Designing an antibody against a Microbacterium Ig-like domain

This site on an Ig-like domain-containing protein from Microbacterium posed a mixed chemical problem. A binder had to satisfy the backbone of an exposed strand, cover aromatic and aliphatic side chains, and accommodate charges of both signs. All structures and binding effects described here were computed, not measured at the bench.

Target sequence: MLRALDPAESPASDAYRVPWHVDRDDPAHPLIVNESPDALTYVRIHVADGDHAPDRESWGRMGPGESRELCLCGCDLDDTTVTITWFRADGELEWAWAFVL

Starting antibody Fv: VH: QVQLVQSGAEVKKPGSSVKVSCKASGGTLDNFGVGWVRQAPGQGLEWVGSVFPILGTTNYARKFQGRVTITADKSSNIAYMELTSLRFEDTAVYYCARVYFKSVAPGYIALNLAMDVWGQGTTVTVSS VL: QSALTQPPSASGSPGQSVTISCTGTYNDVGRYIFVSWYQQHAGKVPKLMIFENSRRPSGVPDRFSGSKSGNTASLTVSGLQAEDEADYYCSSKASDPFSVVFGGGTKLTVL

This is the structural model for those sequences.
Amino acid sequence: MLRALDPAESPASDAYRVPWHVDRDDPAHPLIVNESPDALTYVRIHVADGDHAPDRESWGRMGPGESRELCLCGCDLDDTTVTITWFRADGELEWAWAFVL
Amino acid sequence: QVQLVQSGAEVKKPGSSVKVSCKASGGTLDNFGVGWVRQAPGQGLEWVGSVFPILGTTNYARKFQGRVTITADKSSNIAYMELTSLRFEDTAVYYCARVYFKSVAPGYIALNLAMDVWGQGTTVTVSS
Amino acid sequence: QSALTQPPSASGSPGQSVTISCTGTYNDVGRYIFVSWYQQHAGKVPKLMIFENSRRPSGVPDRFSGSKSGNTASLTVSGLQAEDEADYYCSSKASDPFSVVFGGGTKLTVL
């Protein structure tokens, strides 16, 4: 029977470390940095502000060390969740990581 | 073992709304996503949308954007799908299903989207 | 939105093998390549038979096998039995990362 994996059952892989760093010096304009040694592809940003369906931005490919600024102008930062989705170089799984400000 | 139990059948008039519940047992909503799939009489399976409580996200198929709201109540372990402005073509069986994903850490997951546990279905009939 | 194309029907005699195809539209996000297969008997809920292109959940007989080559996935049912008569749907992750798309379904008849 297929069952949802819990964190203790997750396979060991290079994908376990979050590749992103979020610089929150200006929380309305966080800087998102690919701190992994690999290019990340089909990078998309999903911003949820309250009950609304997430807004979406497409950033494409982000090489190692590349950064981009996300504008959260007009968002209620206390009620905002940002989710990044991307593929790794092997291309088989799409990954998601959520953070708050 | 996770089980999903849905609310009972509904008969609705055009223009009204329906809210279908999906109660999980044997696991918590933090550990999986909930997908909603419908099937009109004699038709195939159609994706409606999902909620991933661990990410705080909901997603809707374009066809339903603006008419559907999918939510999760972690304290009761119940997910909901509400469809508004009902039409005759919304007559269908509505299923909830557990969406499988690989979890590395809270808020960090790999998206597989296989649906391995299904609710029993909720028949929604839209008639005047 | 891209569709998954399945033949509307398939058939075979008991003991034979039948293969059902599922063809997707290729695009720049073709890396969302994991296909699942669902079996649905008349009046019943769908049951996951194959995930991640070729993996079987516990309790699914090994006569159900899946494969994928390029943008075409295949479900093969070997040793066909009367109980295999059902509708079969493929699914894949959509270009939106949290959404699923289904094929139109294939009605499998055991002759």
């Amino acid at each position: 029977m297929l069952r949802a994996l819990d964190p203790a059952e997750s396979p060991a892989s290079d994908a376990y470390r979050v590749p992103w760093h979020v610089d929150r010096d200006d929380p309305a304009h966080p800087l998102i940095v690919n701190e992994s040694p690999d290019a990340l592809t089909y990078v998309r940003i999903h911003v949820a502000d309250g009950d609304h369906a997430p807004d979406r931005e497409s950033w494409g490919r982000m090489g190692p060390g590349e950064s981009r600024e996300l504008c959260l102008c007009g968002c209620d930062l206390d009620d905002t969740t940002v989710t990044i989705t991307w593929f790794r170089a092997d291309g088989e799984l799409e990954w998601a990581w959520a953070f708050v400000l | 073992q996770v089980q999903l139990v849905q609310s009972g059948a509904e008969v609705k008039k055009p223009g009204s709304s329906v809210k279908v519940s999906c109660k999980a047992s044997g696991g918590t909503l933090d550990n999986f996503g909930v997908g909603w799939v419908r099937q009109a009489p004699g038709q195939g399976l159609e994706w409606v949308g999902s909620v991933f409580p661990i990410l705080g996200t909901t997603n809707y198929a374009r066809k339903f954007q603006g008419r559907v709201t999918i939510t999760a109540d972690k304290s009761s372990n119940i997910a909901y799908m509400e469809l508004t402005s009902l039409r005759f073509e919304d007559t269908a069986v509505y299923y909830c299903a557990r969406v499988y994903f690989k979890s590395v850490a809270p808020g960090y997951i790999a998206l597989n989207l296989a649906m391995d546990v299904w609710g029993q279905g909720t028949t929604v009939t839209v008639s005047s | 939105q891209s569709a998954l194309t399945q033949p509307p029907s398939a058939s075979g005699s008991p003991g034979q093998s039948v293969t059902i195809s599922c063809t997707g539209t290729y695009n720049d996000v073709g890396r969302y390549i994991f296909v699942s297969w669902y079996q649905q008997h008349a009046g019943k809920v769908p049951k996951l038979m194959i995930f991640e292109n070729s993996r079987r959940p516990s309790g699914v007989p090994d006569r159900f096998s899946g494969s994928k080559s390029g943008n075409t996935a295949s479900l093969t049912v070997s040793g066909l039995q009367a109980e295999d008569e059902a509708d079969y749907y493929c699914s894949s992750k959509a270009s939106d990362p949290f959404s699923v798309v289904f094929g139109g379904g294939t009605k499998l008849t055991v002759l």

Numbering is sequential along each chain. Antibody residues are marked heavy or light, and all others belong to the target.

1. The first step combined heavy Y108S, heavy I109F and light Y32F. Heavy Tyr108 lay against Tyr16, Arg17, Val18, Trp86, Trp95 and Trp97, heavy Ile109 paired with the Ala96 backbone, and light Tyr32 grazed Phe87. The variant ranked far lower than the start. The Ala96 bond survived, but heavy Ser108 only skimmed the pocket and the antibody shifted, suggesting that the missing ring mattered.

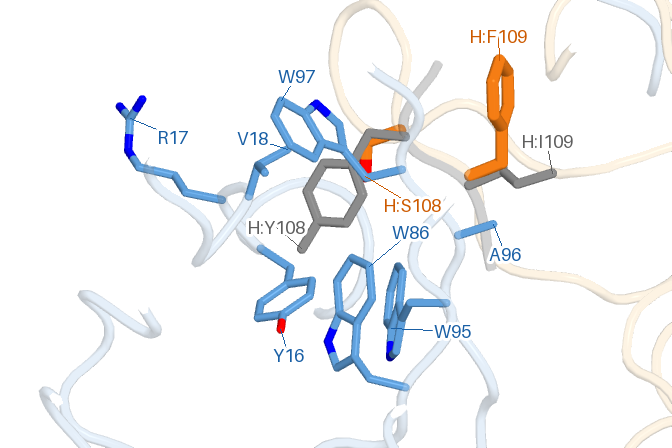
Heavy Y108S and I109F near Trp95, Ala96 and Trp97, with old side chains gray, new ones orange and target residues blue. The close-ups each come from a single predicted structure, whose polar contacts are dashed; the text counts only contacts that most of the models share.

2. Next came heavy Y100W, heavy G107Y and light P97E. Heavy Tyr100 covered Leu2, Arg3 and Ala4, heavy Gly107 bonded to the Ala98 backbone, and light Pro97 touched Arg44, His46 and Thr85. Predicted binding was far weaker than for the start. No reliable bound arrangement emerged, leaving the cause unresolved.

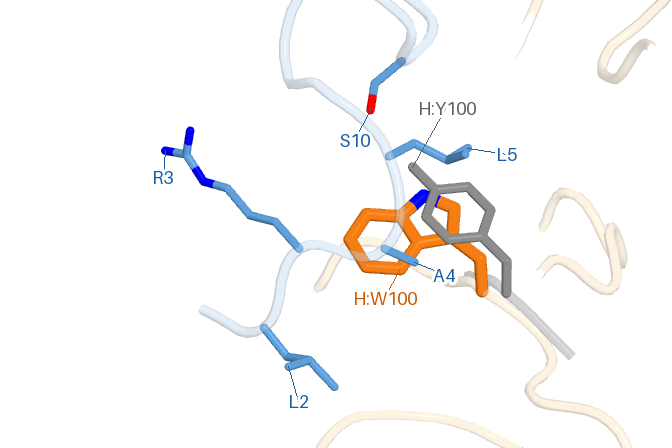
Heavy Y100W beside Leu2, Arg3, Ala4 and Leu5.

3. Heavy N31Y, T58P and K102P replaced residues that, respectively, brushed Ala4, brushed Pro54 and rested on Leu5. This set ranked lower, so the start was retained. Heavy Pro102 still reached Leu5, but heavy Val104 lost Trp95 and heavy Tyr108 lost Arg17. Proline restricts the backbone and may have distorted this loop, CDR-H3.

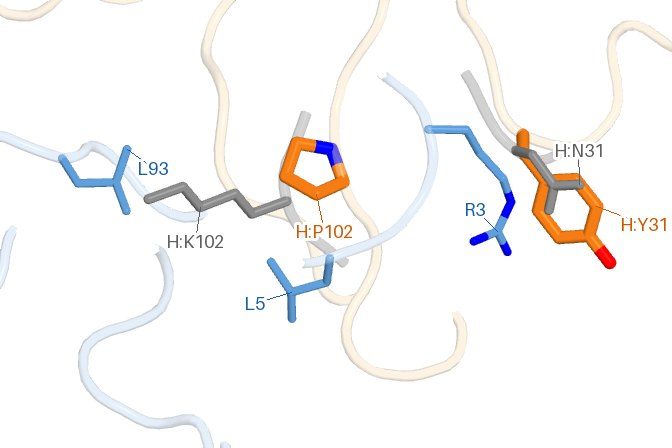
Heavy K102P and N31Y with Arg3, Leu5 and Leu93.

4. Heavy Y108F removed the hydroxyl from the pocket tyrosine, which hydrogen-bonded to the Arg17 backbone. The replacement was expected to help and gave the best design so far. Heavy Phe108 kept the same neighbors without that bond, while heavy Lys102 left Leu5. Burying a hydroxyl in this largely nonpolar pocket perhaps cost more than its bond repaid.

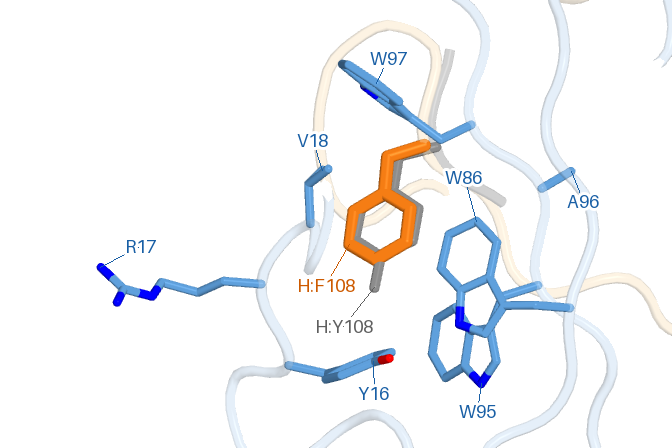
Heavy Y108F among Tyr16, Arg17, Val18, Trp86, Trp95 and Trp97.

5. Heavy L55R changed a leucine in faint contact with Thr81, Thr83, Ala96 and Ala98. The variant was predicted to bind far more weakly than the best design so far and was dropped. It could not be placed with confidence, possibly because this uncharged patch offered a long, charged side chain neither room nor a partner.

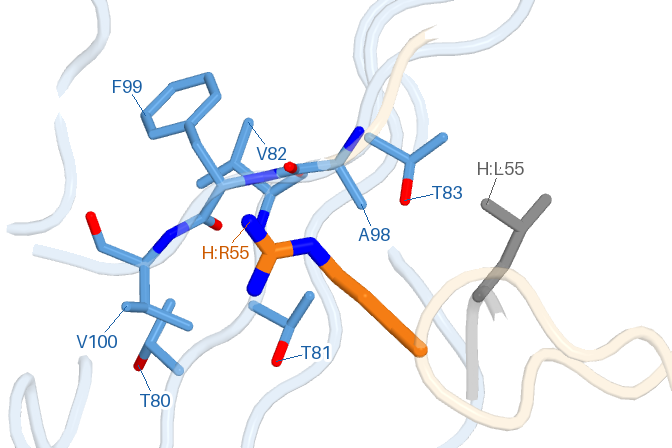
Heavy L55R laid onto the earlier design's pose, near Thr81, Thr83 and Ala98.

6. Light F98W enlarged a ring that sat against His46 and Thr85. It ranked lower and was not kept. The tryptophan found no lasting contact, the antibody moved, and light Ser95 lost its bond to Arg44. The larger ring probably did not fit this surface.

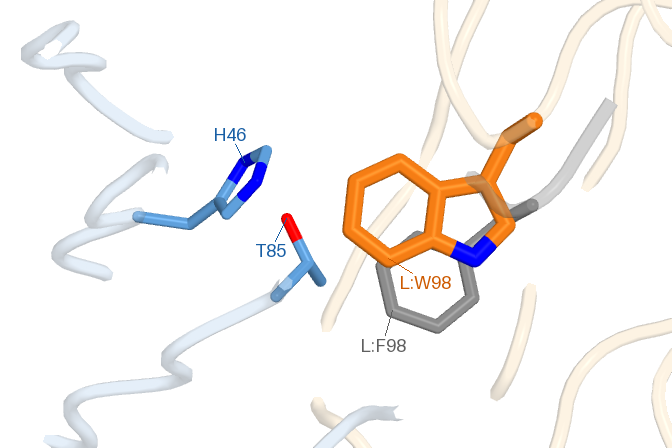
Light F98W beside His46 and Thr85.

7. Light F34L, R55K and P97S were tried together. Light Phe34 leaned on Glu92 and Leu93, light Arg55 formed a salt bridge with Glu9, and light Pro97 met Arg44, His46 and Thr85. The ranking hardly moved, and the best design so far stood. Light Ser97 hydrogen-bonded to Arg44 and Glu94, but light Leu34 made only faint contact and the Glu9 bridge vanished. Gains and losses may have canceled.

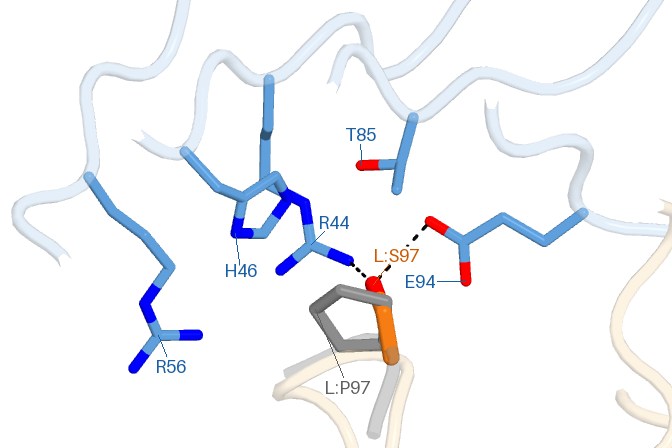
Light P97S with Arg44, His46, Thr85 and Glu94.

8. Light K93E reversed the charge of a lysine that lay near Arg44 and formed a salt bridge with Glu94. This was expected to hurt greatly and was discarded. No dependable complex was obtained. Repulsion from Glu94 plausibly outweighed any attraction to Arg44, a reminder to consider every charged neighbor.

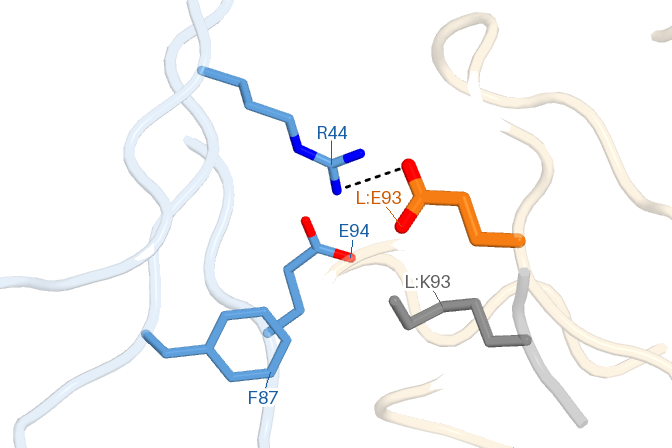
Light K93E with Arg44, Phe87 and Glu94.

9. This step joined light Y32E to light F34L and P97S. Light Tyr32 now rested on Tyr42 and Phe87, and the other two residues began as in step 7. Predicted binding was about unchanged, so nothing was carried forward. Light Ser97 again bonded to Arg44 and Glu94, but the antibody shifted and light Glu32 sat near Glu92, where repulsion may have offset any gain.

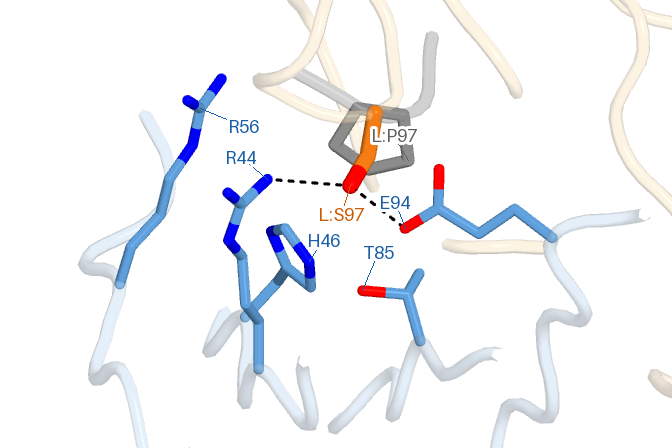
Light P97S near Arg44, Arg56, Thr85 and Glu94.

10. Heavy L111N came with light V29A and R31L. Heavy Leu111 paired with the Glu94 backbone and touched Glu94 and Ala96, light Arg31 bonded to the Ala89 backbone, and light Val29 had no stable partner. The combination ranked far lower and was set aside. In a shifted complex, heavy Asn111 bonded to the Glu92 and Glu94 backbones but left Ala96, light Ala29 reached Tyr42, and light Leu31 lost contact. The new contacts apparently did not repay those lost.

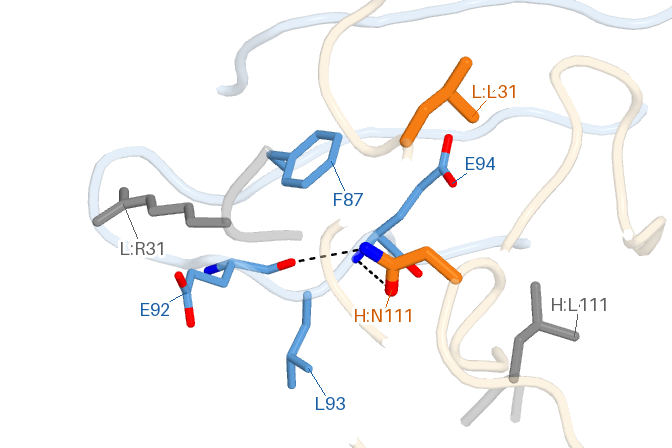
Heavy L111N and light R31L near Phe87, Glu92 and Glu94, with the old binder laid onto the new pose.

11. Heavy I109N, light R55K and light P97Q altered the residues that met, respectively, the Ala96 backbone, Glu9, and the patch around Thr85. Together they were expected to hurt badly, and none was kept. Heavy Asn109 held the backbone bond and light Gln97 bonded to Thr85 and Glu94, but the antibody moved and the salt bridges to Glu9 and Arg56 disappeared. The longer glutamine may have displaced its loop, though no replacement was isolated.

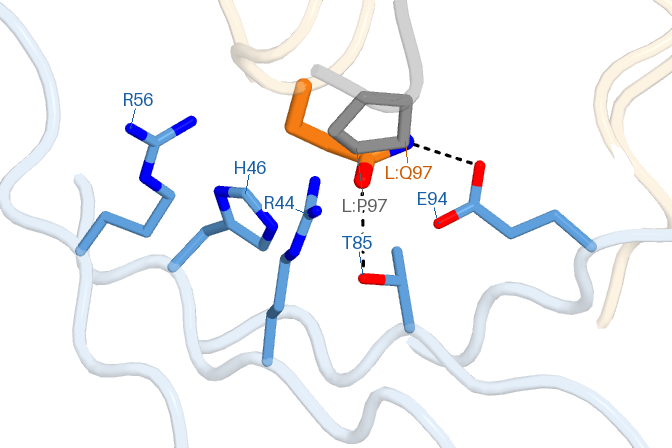
Light P97Q with Arg44, Arg56, Thr85 and Glu94.

12. Heavy P106T and G107Y accompanied light S58K. Heavy Pro106 made no consistent contact, heavy Gly107 paired with Ala98, and light Ser58 touched Arg3. Predicted to bind far more weakly, the variant was dropped. Heavy Tyr107 kept the backbone bond and lay against Ala98, while light Lys58 left Arg3 and heavy Leu111 lost its packing against Glu94. These contacts explained little of so large a fall; the loop's shape may have depended on its proline or glycine.

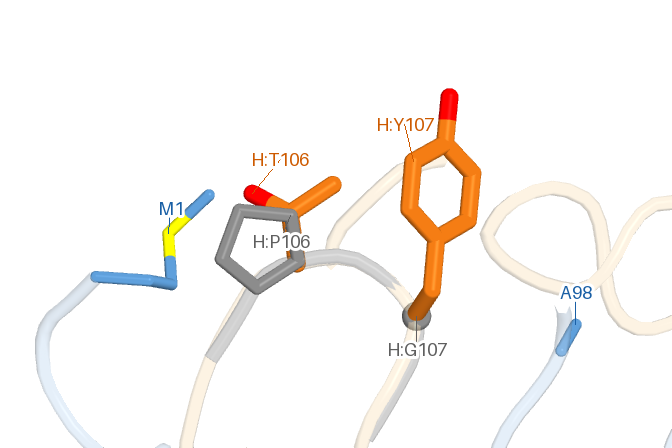
Heavy G107Y and P106T with Met1 and Ala98.

13. Heavy F108T was combined with light D28M and F34T. Heavy Phe108 filled the aromatic pocket, light Phe34 covered Glu92 and Leu93, and light Asp28 had no regular partner. The result ranked far lower than the best design so far. Heavy Thr108 retained only Trp86, light Thr34 made glancing contact, and the shifted antibody lost its Ala98 bond. As in step 1, an underfilled pocket was a likely cause.

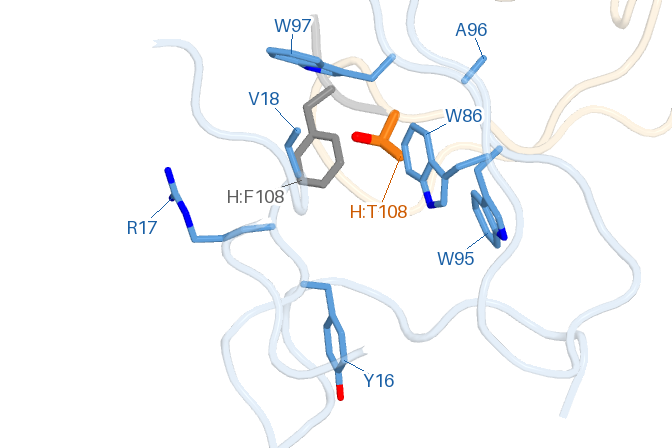
Heavy F108T among Tyr16, Trp86, Trp95 and Trp97.

14. Heavy Y100F and V104F were made with light K93R. Heavy Tyr100 touched Leu2 and Leu5 and bonded to the Leu5 backbone, heavy Val104 met Trp95, and light Lys93 paired with Glu94. This variant was predicted to bind more tightly, and all three replacements were carried forward. Heavy Phe100 kept Leu2, heavy Phe104 reached Ser13 as well as Trp95, and light Arg93 held the salt bridge without crowding Arg44. Broader packing or reduced repulsion could each have contributed.

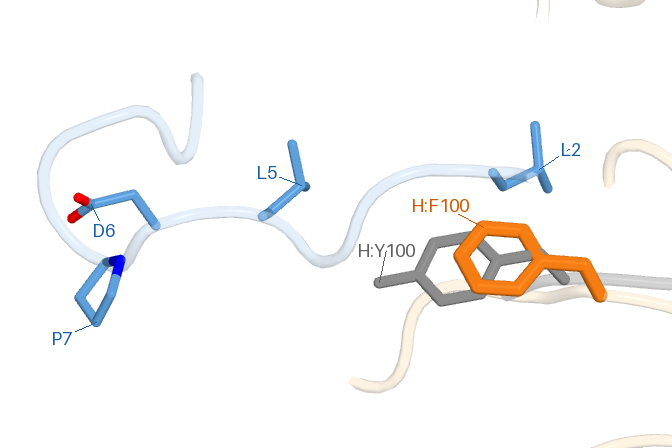
Heavy Y100F beside Leu2, Leu5, Asp6 and Pro7.

15. Heavy K102Y was added with light F34L and P97S. Heavy Lys102 lay on Leu5, light Phe34 on Glu92 and Leu93, and light Pro97 on Arg44, His46, Thr85 and Glu94. The set ranked higher and was kept. Heavy Tyr102 spanned Leu5 and Leu93, light Leu34 retained both neighbors, and light Ser97 bonded to Thr85 and Glu94, although heavy Leu111 lost its packing. The light pair had brought no net gain in steps 7 and 9, which pointed toward the tyrosine, but the differing backgrounds left that uncertain.

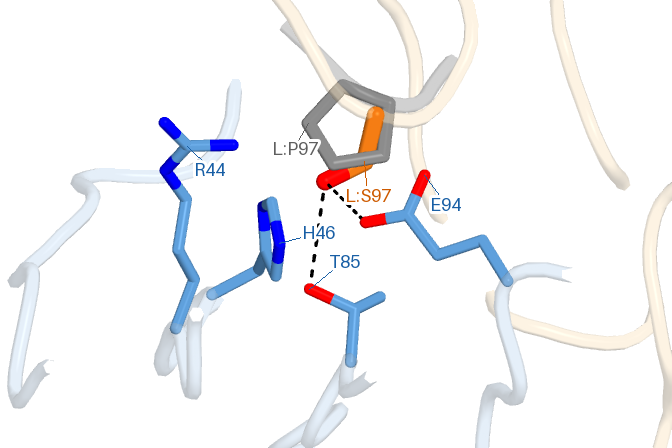
Light P97S among Arg44, His46, Thr85 and Glu94.

The overall best design came from step 15 and ranked far higher than the start, with a confidently predicted interface. It carried heavy Y100F, K102Y, V104F and Y108F, plus light F34L, K93R and P97S.

Final antibody Fv: VH: QVQLVQSGAEVKKPGSSVKVSCKASGGTLDNFGVGWVRQAPGQGLEWVGSVFPILGTTNYARKFQGRVTITADKSSNIAYMELTSLRFEDTAVYYCARVFFYSFAPGFIALNLAMDVWGQGTTVTVSS VL: QSALTQPPSASGSPGQSVTISCTGTYNDVGRYILVSWYQQHAGKVPKLMIFENSRRPSGVPDRFSGSKSGNTASLTVSGLQAEDEADYYCSSRASDSFSVVFGGGTKLTVL

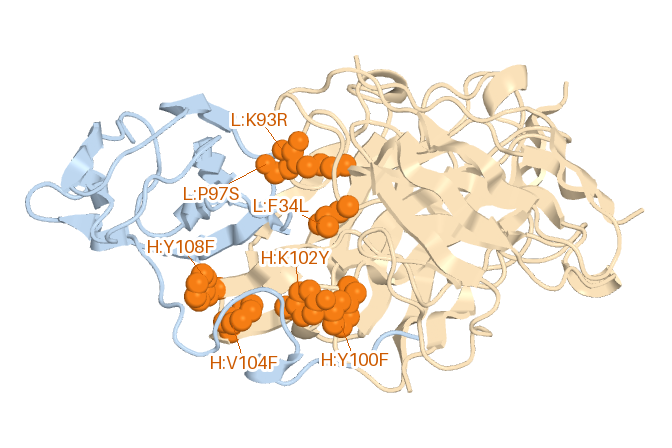
The whole final complex, with the target pale blue, the binder pale orange and side chains that differ from the start as orange spheres.

The predictions favored a binder that paired heavy Gly107, Ile109 and Leu111 with the backbones of Ala98, Ala96 and Glu94 and set a ring, preferably phenylalanine, into the pocket at heavy 108. Aromatic residues at heavy 100, 102 and 104, covering Leu2, Leu5, Leu93 and Trp95, were favored too, though only tested in combinations. The preferred light chain had a positive residue at 93, an aspartate at 96 facing Arg56, serine or proline at 97, and phenylalanine at 98.

Single replacements argued against arginine at heavy 55, glutamate at light 93 and tryptophan at light 98. Combined ones warned, less certainly, against small polar residues at heavy 108, tyrosine at heavy 107, asparagine at heavy 109 or 111, and proline at heavy 102.